# Nanobody mutations against an Elioraea winged helix-turn-helix regulator

A small alanine sits amid the long, mostly charged side chains of a helical patch on the target, a winged helix-turn-helix transcriptional regulator from Elioraea. The binder is a 116-residue nanobody. All structures and binding effects here are computed, not measured, and may be mistaken.

Target sequence: MDVSTLDAQAEAAAALLKSLANPVRLKILCALVEGERSVGALAERAGVRETVVSQHLMRLRAEGLVKNRRVATTVYYAITEGPALGVLEALHEAFCRPEQAPRR

Starting binder: EVQLVESGGGQVETGGSLRLSCQASGSISGIQLVAWFRQRPGKEREFVATIFIRSGFATYGSSVKGRFTISRDNAKSTVYLQMNSLKPEDTAVYYCYALTSDGISWGQGTQVTVSS

In silico complex, binder last:
């Protein structure tokens, strides 16, 4: 692996880690590990207004961490396939499992 | 404290080409990526393309892949969006976006109009 390739990989990894260092973005990403969601569903899950979620989604989209697609009249977001998904799954397992609290 | 200024917008016929520029100034050493978003009248801002500044790695929205190319000239602190095979659907205000260690900066936008 040449130095320019290592530098590119380190830059992408650092960007991912910086993006994860925000509690609202982490909540959004944890929800998306569980499946595709609309902006409204993400806002409900993260406990913030839709405009705040939209701002974070634009950042995540620019970083290539999420993608969107239209299903009928609704736009859904999903995590982009790639190495970041494995990191996000690990964080979700460790910190974001919704079944941590027993119902009974 | 990064400032972004877009240029290169204008009118062009269907099938034509335009090259947008986004020049960055201020604390530019902290820029991690530059992206283009666009906004059609009455619609939400839509992702167009990203370039990571250090590596040059680029990604594209599905509607522009194969027609648009994002590139950088680090000596000029400038990111370009080469737009080929333009369609009326590409008519929008195009915004430059920079992600820095200190946060996000947006440009003021440049109008692109593709006539049929």
């Amino acid at each position: 692996m040449d130095v320019s390739t290592l530098d590119a990989q380190a830059e992408a990894a650092a960007a991912l880690l910086k993006s994860l260092a925000n509690p609202v973005r982490l909540k959004i990403l944890c929800a998306l590990v569980e499946g595709e969601r609309s902006v409204g569903a993400l806002a409900e899950r993260a406990g913030v207004r839709e405009t705040v979620v939209s701002q974070h989604l634009m950042r995540l989209r620019a970083e290539g961490l999420v993608k969107n697609r239209r299903v009928a009249t609704t736009v859904y977001y999903a995590i982009t396939e790639g190495p970041a998904l494995g990191v996000l799954e690990a964080l979700h397992e460790a910190f974001c499992r919704p079944e941590q609290a027993p119902r009974r | 404290e990064v400032q972004l200024v877009e240029s290169g917008g204008g009118q062009v016929e269907t099938g034509g080409s335009l090259r947008l520029s986004c020049q960055a100034s201020g604390s530019i050493s902290g820029i991690q990526l530059v992206a283009w978003f666009r906004q059609r009248p009455g619609k939400e801002r839509e992702f167009v393309a990203t370039i990571f500044i250090r590596s040059g790695f680029a990604t594209y929205g599905s509607s522009v892949k194969g027609r648009f190319t994002i590139s950088r000239d680090n000596a000029k602190s400038t990111v370009y969006l080469q737009m080929n095979s333009l369609k009326p659907e590409d008519t929008a205000v195009y915004y430059c976006y920079a992600l820095t260690s200190d946060g996000i900066s947006w440009g003021q936008g440049t109008q692109v109009t593709v006539s049929s």

Numbering runs sequentially along each chain, not by an antibody scheme. The alanine is target Ala62, and the binder's Leu33, Phe37, Phe47, Thr50 and Tyr97 gather around it. CDR2 meets target Glu11, while CDR3 lies against target Arg59 and Glu63. Every mutation is in the binder, and each variant is compared with its parent, the best design up to that point.

## 1. Thr50→Asp

With Thr50→Asp in CDR2, the binder is predicted to bind far more weakly than the parent. Thr50 packs against target Ala62 and hydrogen-bonds to its backbone, whereas the variant cannot be placed reliably on the target. Aspartate lacks threonine's hydroxyl and methyl, and probably puts an unwelcome charge near target Glu63.

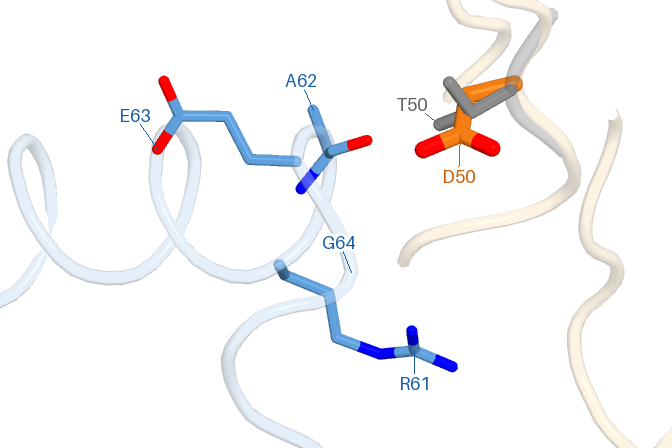
Thr50→Asp overlaid on the parent's pose near target Ala62 and Glu63, with the old side chain gray, the new one orange and target residues blue. The close-ups each come from a single predicted structure, whose polar contacts are dashed; the text follows the consensus of the predictions, so the two can differ.

## 2. Gln32→Arg

Consider Gln32→Arg in CDR1. Predicted affinity falls far below the parent's. Gln32 only grazes target Glu11 and Lys18, and the arginine variant has no dependable binding arrangement. Repulsion from Lys18 is possible, but such faint contacts do little to explain so large a loss.

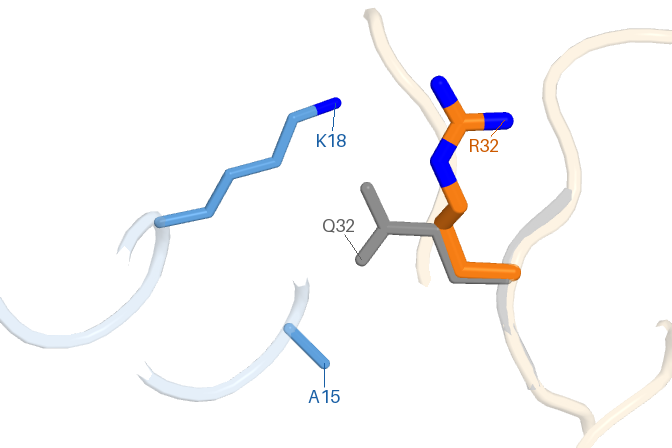
Gln32→Arg overlaid on the parent's pose beside target Ala15 and Lys18.

## 3. Ile53→Lys and Arg54→Tyr

Under Ile53→Lys and Arg54→Tyr, both in CDR2, interaction with the target is predicted to be favoured. Ile53 hardly reaches target Glu11, while Lys53 hydrogen-bonds to it through the binder's backbone. Tyr54 keeps the backbone hydrogen bond that Arg54 makes to Glu11 and adds packing against it.

The loop seems to enclose the glutamate more fully, although binder Lys43 also comes near the like-charged target Arg70. Neither mutation can take the credit alone. Both are carried forward in the new parent.

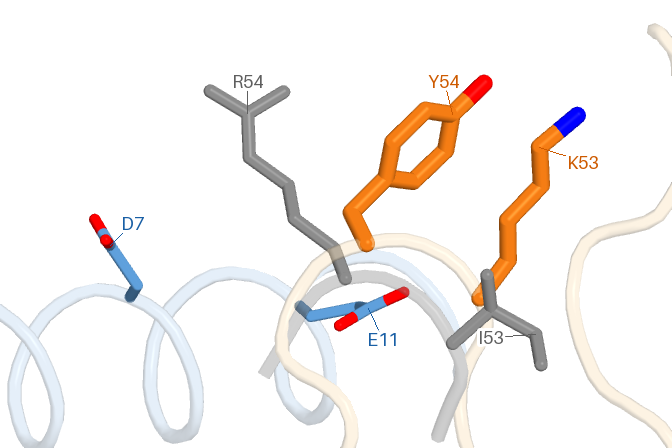
Ile53→Lys and Arg54→Tyr with target Asp7 and Glu11.

## 4. Gln32→Arg and Asp102→Ser

The binder carrying Gln32→Arg in CDR1 and Asp102→Ser in CDR3 is predicted to underperform the parent. In place of glutamine's light touch on target Glu11 and Lys18, Arg32 forms a salt bridge with target Glu63 but also approaches target Arg59. That repulsion may offset the attraction. Position 102 has no lasting contact as either residue, though an indirect effect remains possible.

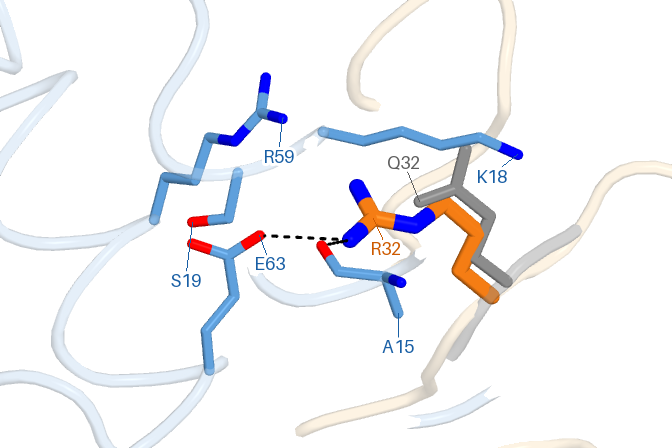
Gln32→Arg with target Lys18, Arg59 and Glu63.

## 5. Leu33→Asn

Leu33→Asn, in CDR1, greatly weakens predicted binding. Leu33 rests against target Ala62 and Glu63, and with asparagine the model settles on no convincing complex. A shorter, polar amide is probably a poor substitute for leucine against the alanine's methyl and the carbon stem of the glutamate.

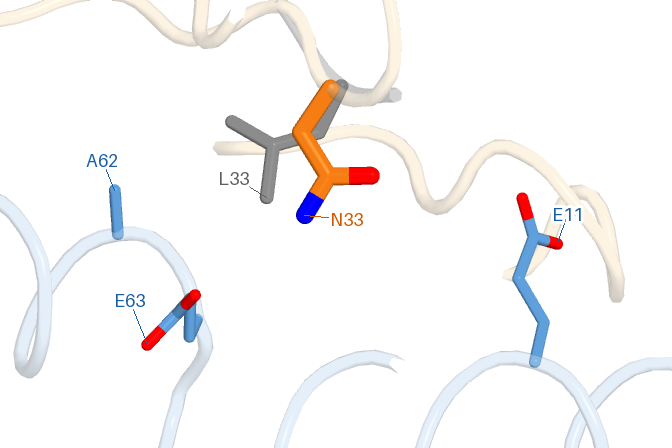
Leu33→Asn overlaid on the parent's pose near target Glu11, Ala62 and Glu63.

## 6. Phe52→Ile and Tyr97→Phe

With Phe52→Ile in CDR2 and Tyr97→Phe in CDR3, the binder is expected to bind far more weakly than the parent. Phe52 spans target Glu11 and Glu63, and Tyr97 lies on target Ala62. The variant's placement is too uncertain to assign new contacts. Isoleucine may lack the flat surface needed to cover both glutamates, but the loss of the tyrosine hydroxyl could also contribute.

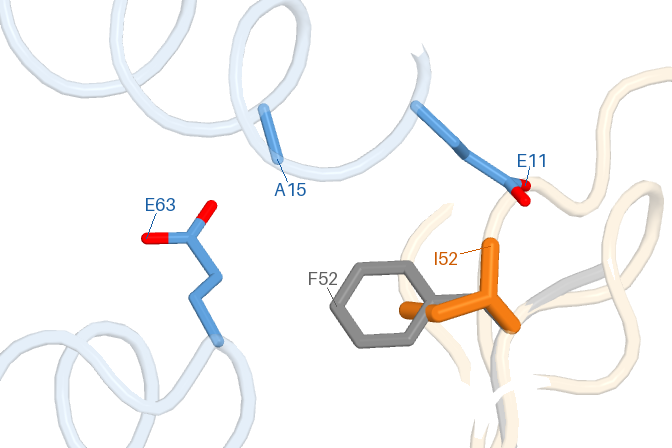
Phe52→Ile overlaid on the parent's pose near target Glu11, Ala15 and Glu63.

## 7. Leu33→Lys

Consider Leu33→Lys. Relative to the parent, modelled affinity is sharply lowered. Leucine's packing on target Ala62 and Glu63 gives way to an unresolved binding mode. Lysine could in principle pair with Glu63, but this position appears to need nonpolar packing more than a complementary charge.

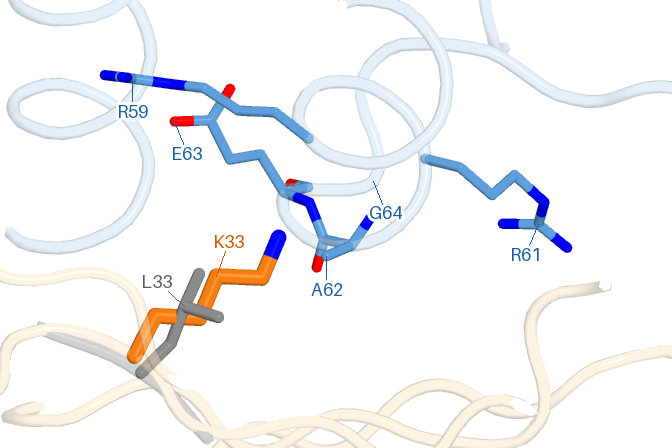
Leu33→Lys overlaid on the parent's pose near target Arg59, Ala62 and Glu63.

## 8. Phe52→Met and Leu99→Phe

Under Phe52→Met and the CDR3 mutation Leu99→Phe, interaction is predicted to be strongly disfavoured. In the parent, Phe52 contacts target Glu11 and Glu63, while Leu99 contacts target Arg59 and Glu63. No trustworthy arrangement emerges for the variant. It trades a rigid ring for a flexible chain on one side of Glu63 and adds bulk on another, and either could spoil the fit.

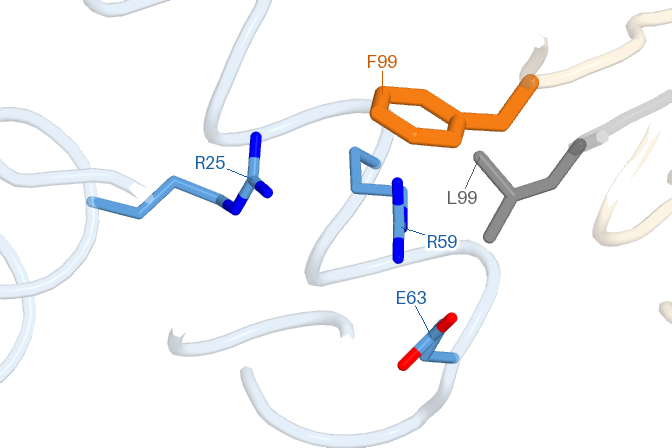
Leu99→Phe with target Arg25, Arg59 and Glu63.

## 9. Phe52→Tyr

The binder carrying Phe52→Tyr falls far short of the parent in predicted binding. Tyr52 still packs on target Glu11 but no longer on Glu63. Binder Leu33 also loses its hold on target Ala62 and Glu63, and binder Thr50 stops packing on Ala62.

New contacts appear elsewhere: binder Gln32 meets target Lys18, and binder Arg45 packs on target Met58 and forms a backbone hydrogen bond to target Arg61. The added hydroxyl seems to shift the binder away from its central contacts, and the peripheral gains apparently do not compensate.

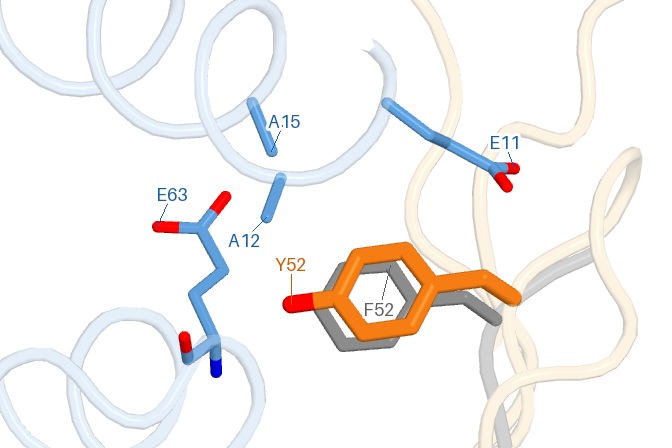
Phe52→Tyr with target Glu11, Ala12, Ala15 and Glu63.

## 10. Leu33→Trp

Leu33→Trp, back in CDR1, severely weakens computed binding. Where leucine fits against target Ala62 and Glu63, tryptophan leaves the complex poorly defined. A large hydrophobic surface is evidently not enough, and the indole may be too bulky for the space.

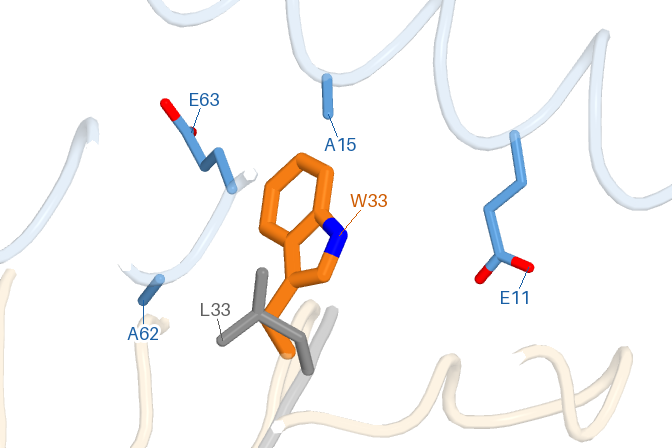
Leu33→Trp overlaid on the parent's pose near target Ala15, Ala62 and Glu63.

## 11. Tyr97→Phe

With Tyr97→Phe alone, the binder is predicted to bind more weakly than the parent. Both rings pack on target Ala62, so the contacts do not explain the difference. The hydroxyl seems useful even without an identified partner in this parent. The loss is smaller than in variant 6, suggesting that Phe52→Ile adds to the damage there.

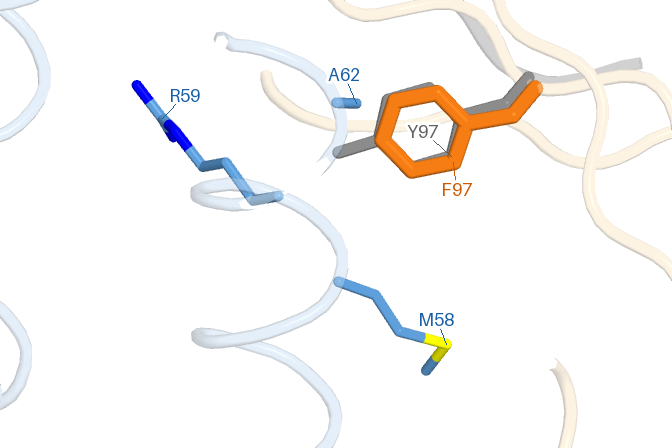
Tyr97→Phe with target Met58, Arg59 and Ala62.

## 12. Ser55→Tyr

Consider Ser55→Tyr in CDR2. Expected affinity drops far below the parent's. Ser55 sits against target Ala8 and hydrogen-bonds to target Glu11 through both backbone and side chain. The tyrosine variant cannot be positioned with confidence. It keeps a hydroxyl, but at the end of a large ring that probably cannot fit so close to the helix.

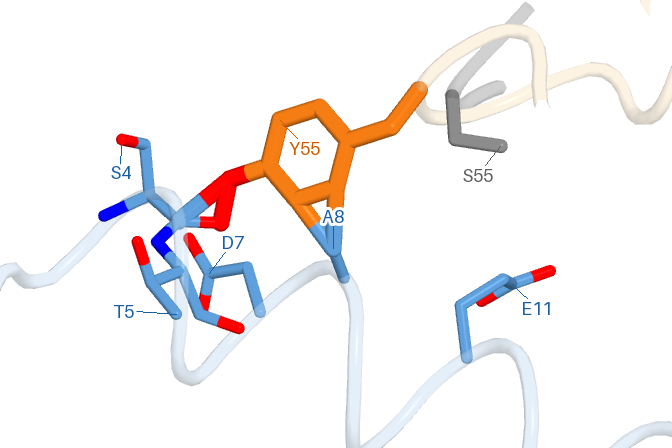
Ser55→Tyr with target Asp7, Ala8 and Glu11.

## 13. Phe52→Leu and Gly56→Asn

Under Phe52→Leu and Gly56→Asn, both in CDR2, modelled interaction is heavily disfavoured. Phe52 bridges target Glu11 and Glu63, while Gly56 has no persistent target contact. How the variant would sit is unclear. Leucine may cover the glutamates less well, and replacing glycine could restrict the loop's turn, but these effects cannot be separated.

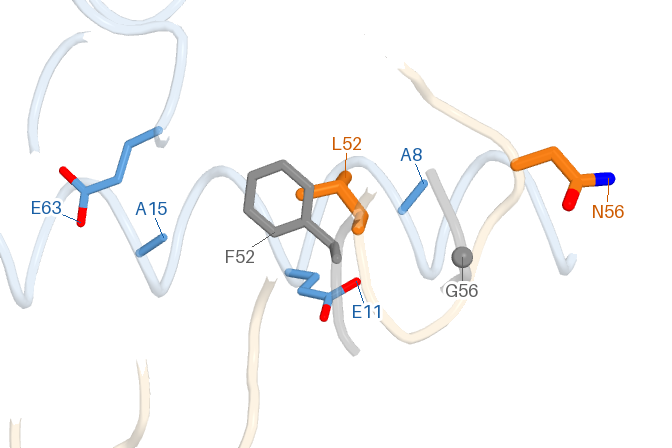
Phe52→Leu and Gly56→Asn with target Ala8, Glu11, Ala15 and Glu63.

## 14. Phe52→Leu and Tyr97→Lys

The binder carrying Phe52→Leu and Tyr97→Lys is predicted to underperform the parent by a wide margin. It lacks both the ring across target Glu11 and Glu63 and the ring on target Ala62, and it yields no credible complex. Lys97 would also bring positive charge near target Arg59. Phe52→Leu is common to this variant and the previous one, which casts suspicion on it without isolating it.

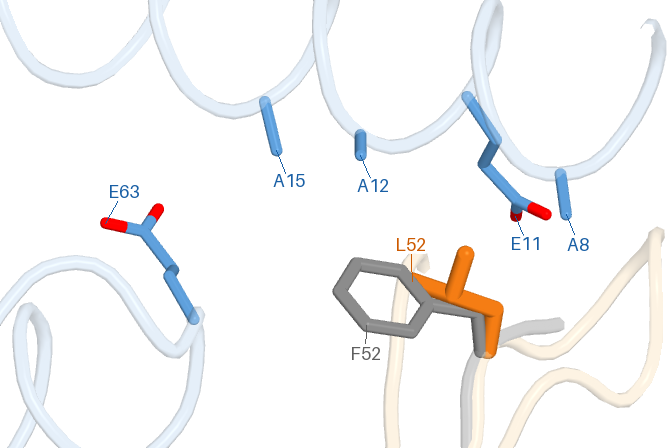
Phe52→Leu overlaid on the parent's pose near target Glu11, Ala15 and Glu63.

## 15. Leu33→Met

Leu33→Met, a conservative CDR1 change, greatly reduces predicted binding. Leucine's contacts with target Ala62 and Glu63 again give way to an uncertain placement. Methionine is nonpolar and similar in size, but unbranched. Together with the asparagine, lysine and tryptophan variants, this suggests that leucine's particular shape matters.

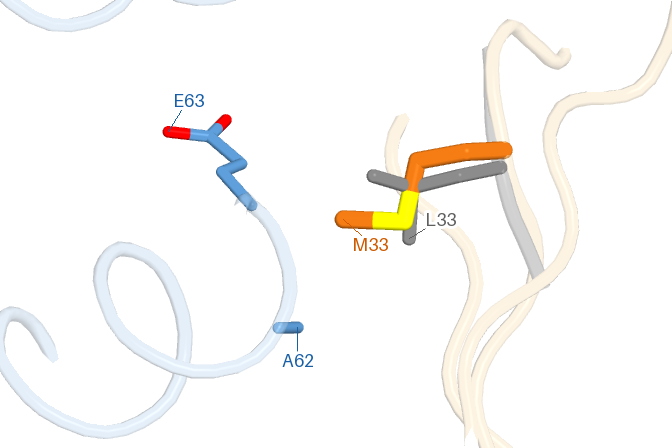
Leu33→Met with target Ala62 and Glu63.

## 16. Val34→Met and Tyr54→Arg

With Val34→Met in CDR1 and Tyr54→Arg in CDR2, the binder is computed to bind far more weakly than the parent. Arg54, like tyrosine, packs on target Glu11 and hydrogen-bonds to it through the backbone. Neither residue at position 34 engages the target consistently. The contacts leave the loss unexplained. Methionine might disturb the nanobody's own packing next to Leu33, but neither mutation is isolated here.

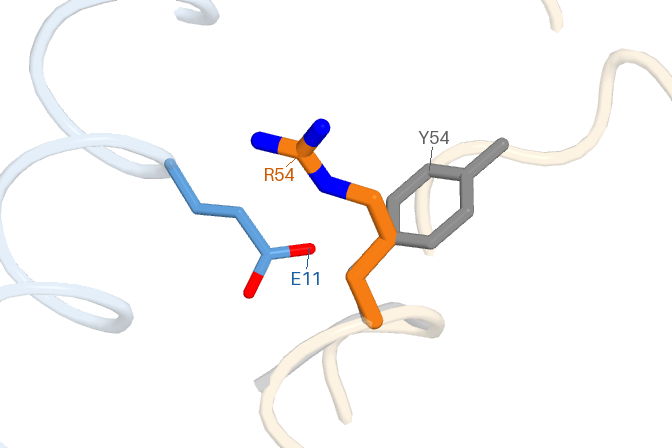
Tyr54→Arg beside target Glu11.

## 17. Tyr54→Lys

Consider Tyr54→Lys. Predicted affinity is lowered relative to the parent. Lys54 retains the backbone hydrogen bond to target Glu11 but loses tyrosine's packing, and it forms no salt bridge. As with arginine, a positive charge brings no evident benefit beside this glutamate. A broad, rigid ring may suit the position better than a flexible chain.

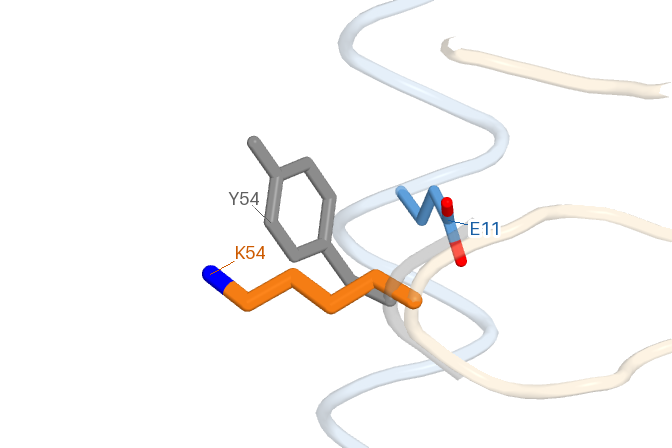
Tyr54→Lys beside target Glu11.

## 18. Leu99→Val

Under Leu99→Val in CDR3, interaction with the target is predicted to be favoured. Valine keeps leucine's packing on target Arg59 and gives up the contact with Glu63. Binder Tyr97 now packs on Arg59 and hydrogen-bonds to its backbone, binder Gln32 packs on target Lys18, and binder Lys43 is no longer close to target Arg70.

The shorter side chain probably lets the binder settle into a better fit, with the gain coming through other residues. This variant becomes the new parent.

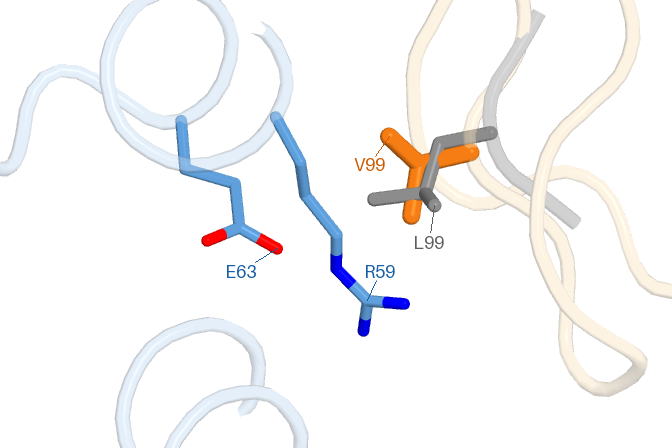
Leu99→Val with target Arg59 and Glu63.

## The resulting design

The best design overall is variant 18, which carries Ile53→Lys, Arg54→Tyr and Leu99→Val. It is predicted to bind far better than the starting nanobody, though confidence in its modelled interface is only moderate.

Final binder: EVQLVESGGGQVETGGSLRLSCQASGSISGIQLVAWFRQRPGKEREFVATIFKYSGFATYGSSVKGRFTISRDNAKSTVYLQMNSLKPEDTAVYYCYAVTSDGISWGQGTQVTVSS

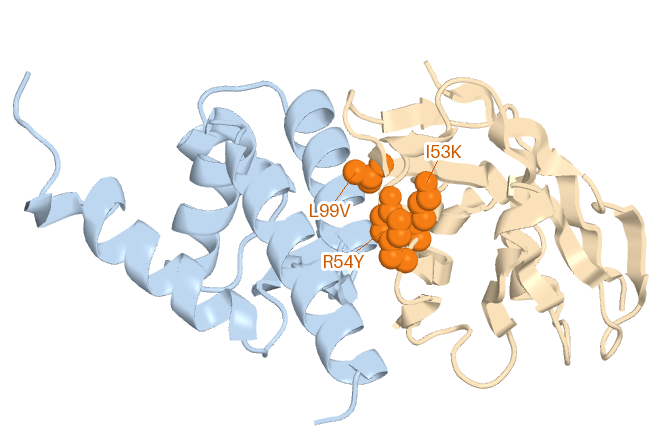
The whole final complex, with the target pale blue, the binder pale orange and side chains that differ from the start as orange spheres.

## What the target wants

The predictions favour a close, largely nonpolar fit around target Ala62 and Glu63. On the binder, that means a branched leucine at 33, a small hydroxyl-bearing threonine at 50 and a plain phenylalanine ring at 52. Framework Phe37, Phe47 and Trp106 extend this surface over target Met58, Arg61 and Ala62, although none is varied here.

At target Glu11, they favour backbone hydrogen bonds from binder positions 53 to 55, with tyrosine packing at 54 and a compact serine at 55. Lys53 belongs to this arrangement, but its separate contribution is unknown. At target Arg59, they favour a small valine at binder position 99 alongside Tyr97, whose hydroxyl can reach the target's backbone.

The predictions argue against aspartate at 50, a bulky ring at 55 and any of the tested replacements for Leu33 or Phe52, even close chemical relatives. They also discourage adding positive charge at 32, 33 or 54 merely because a target glutamate is near. Despite its many charges, this site appears to reward shape and well-placed hydrogen bonds more than charge pairing.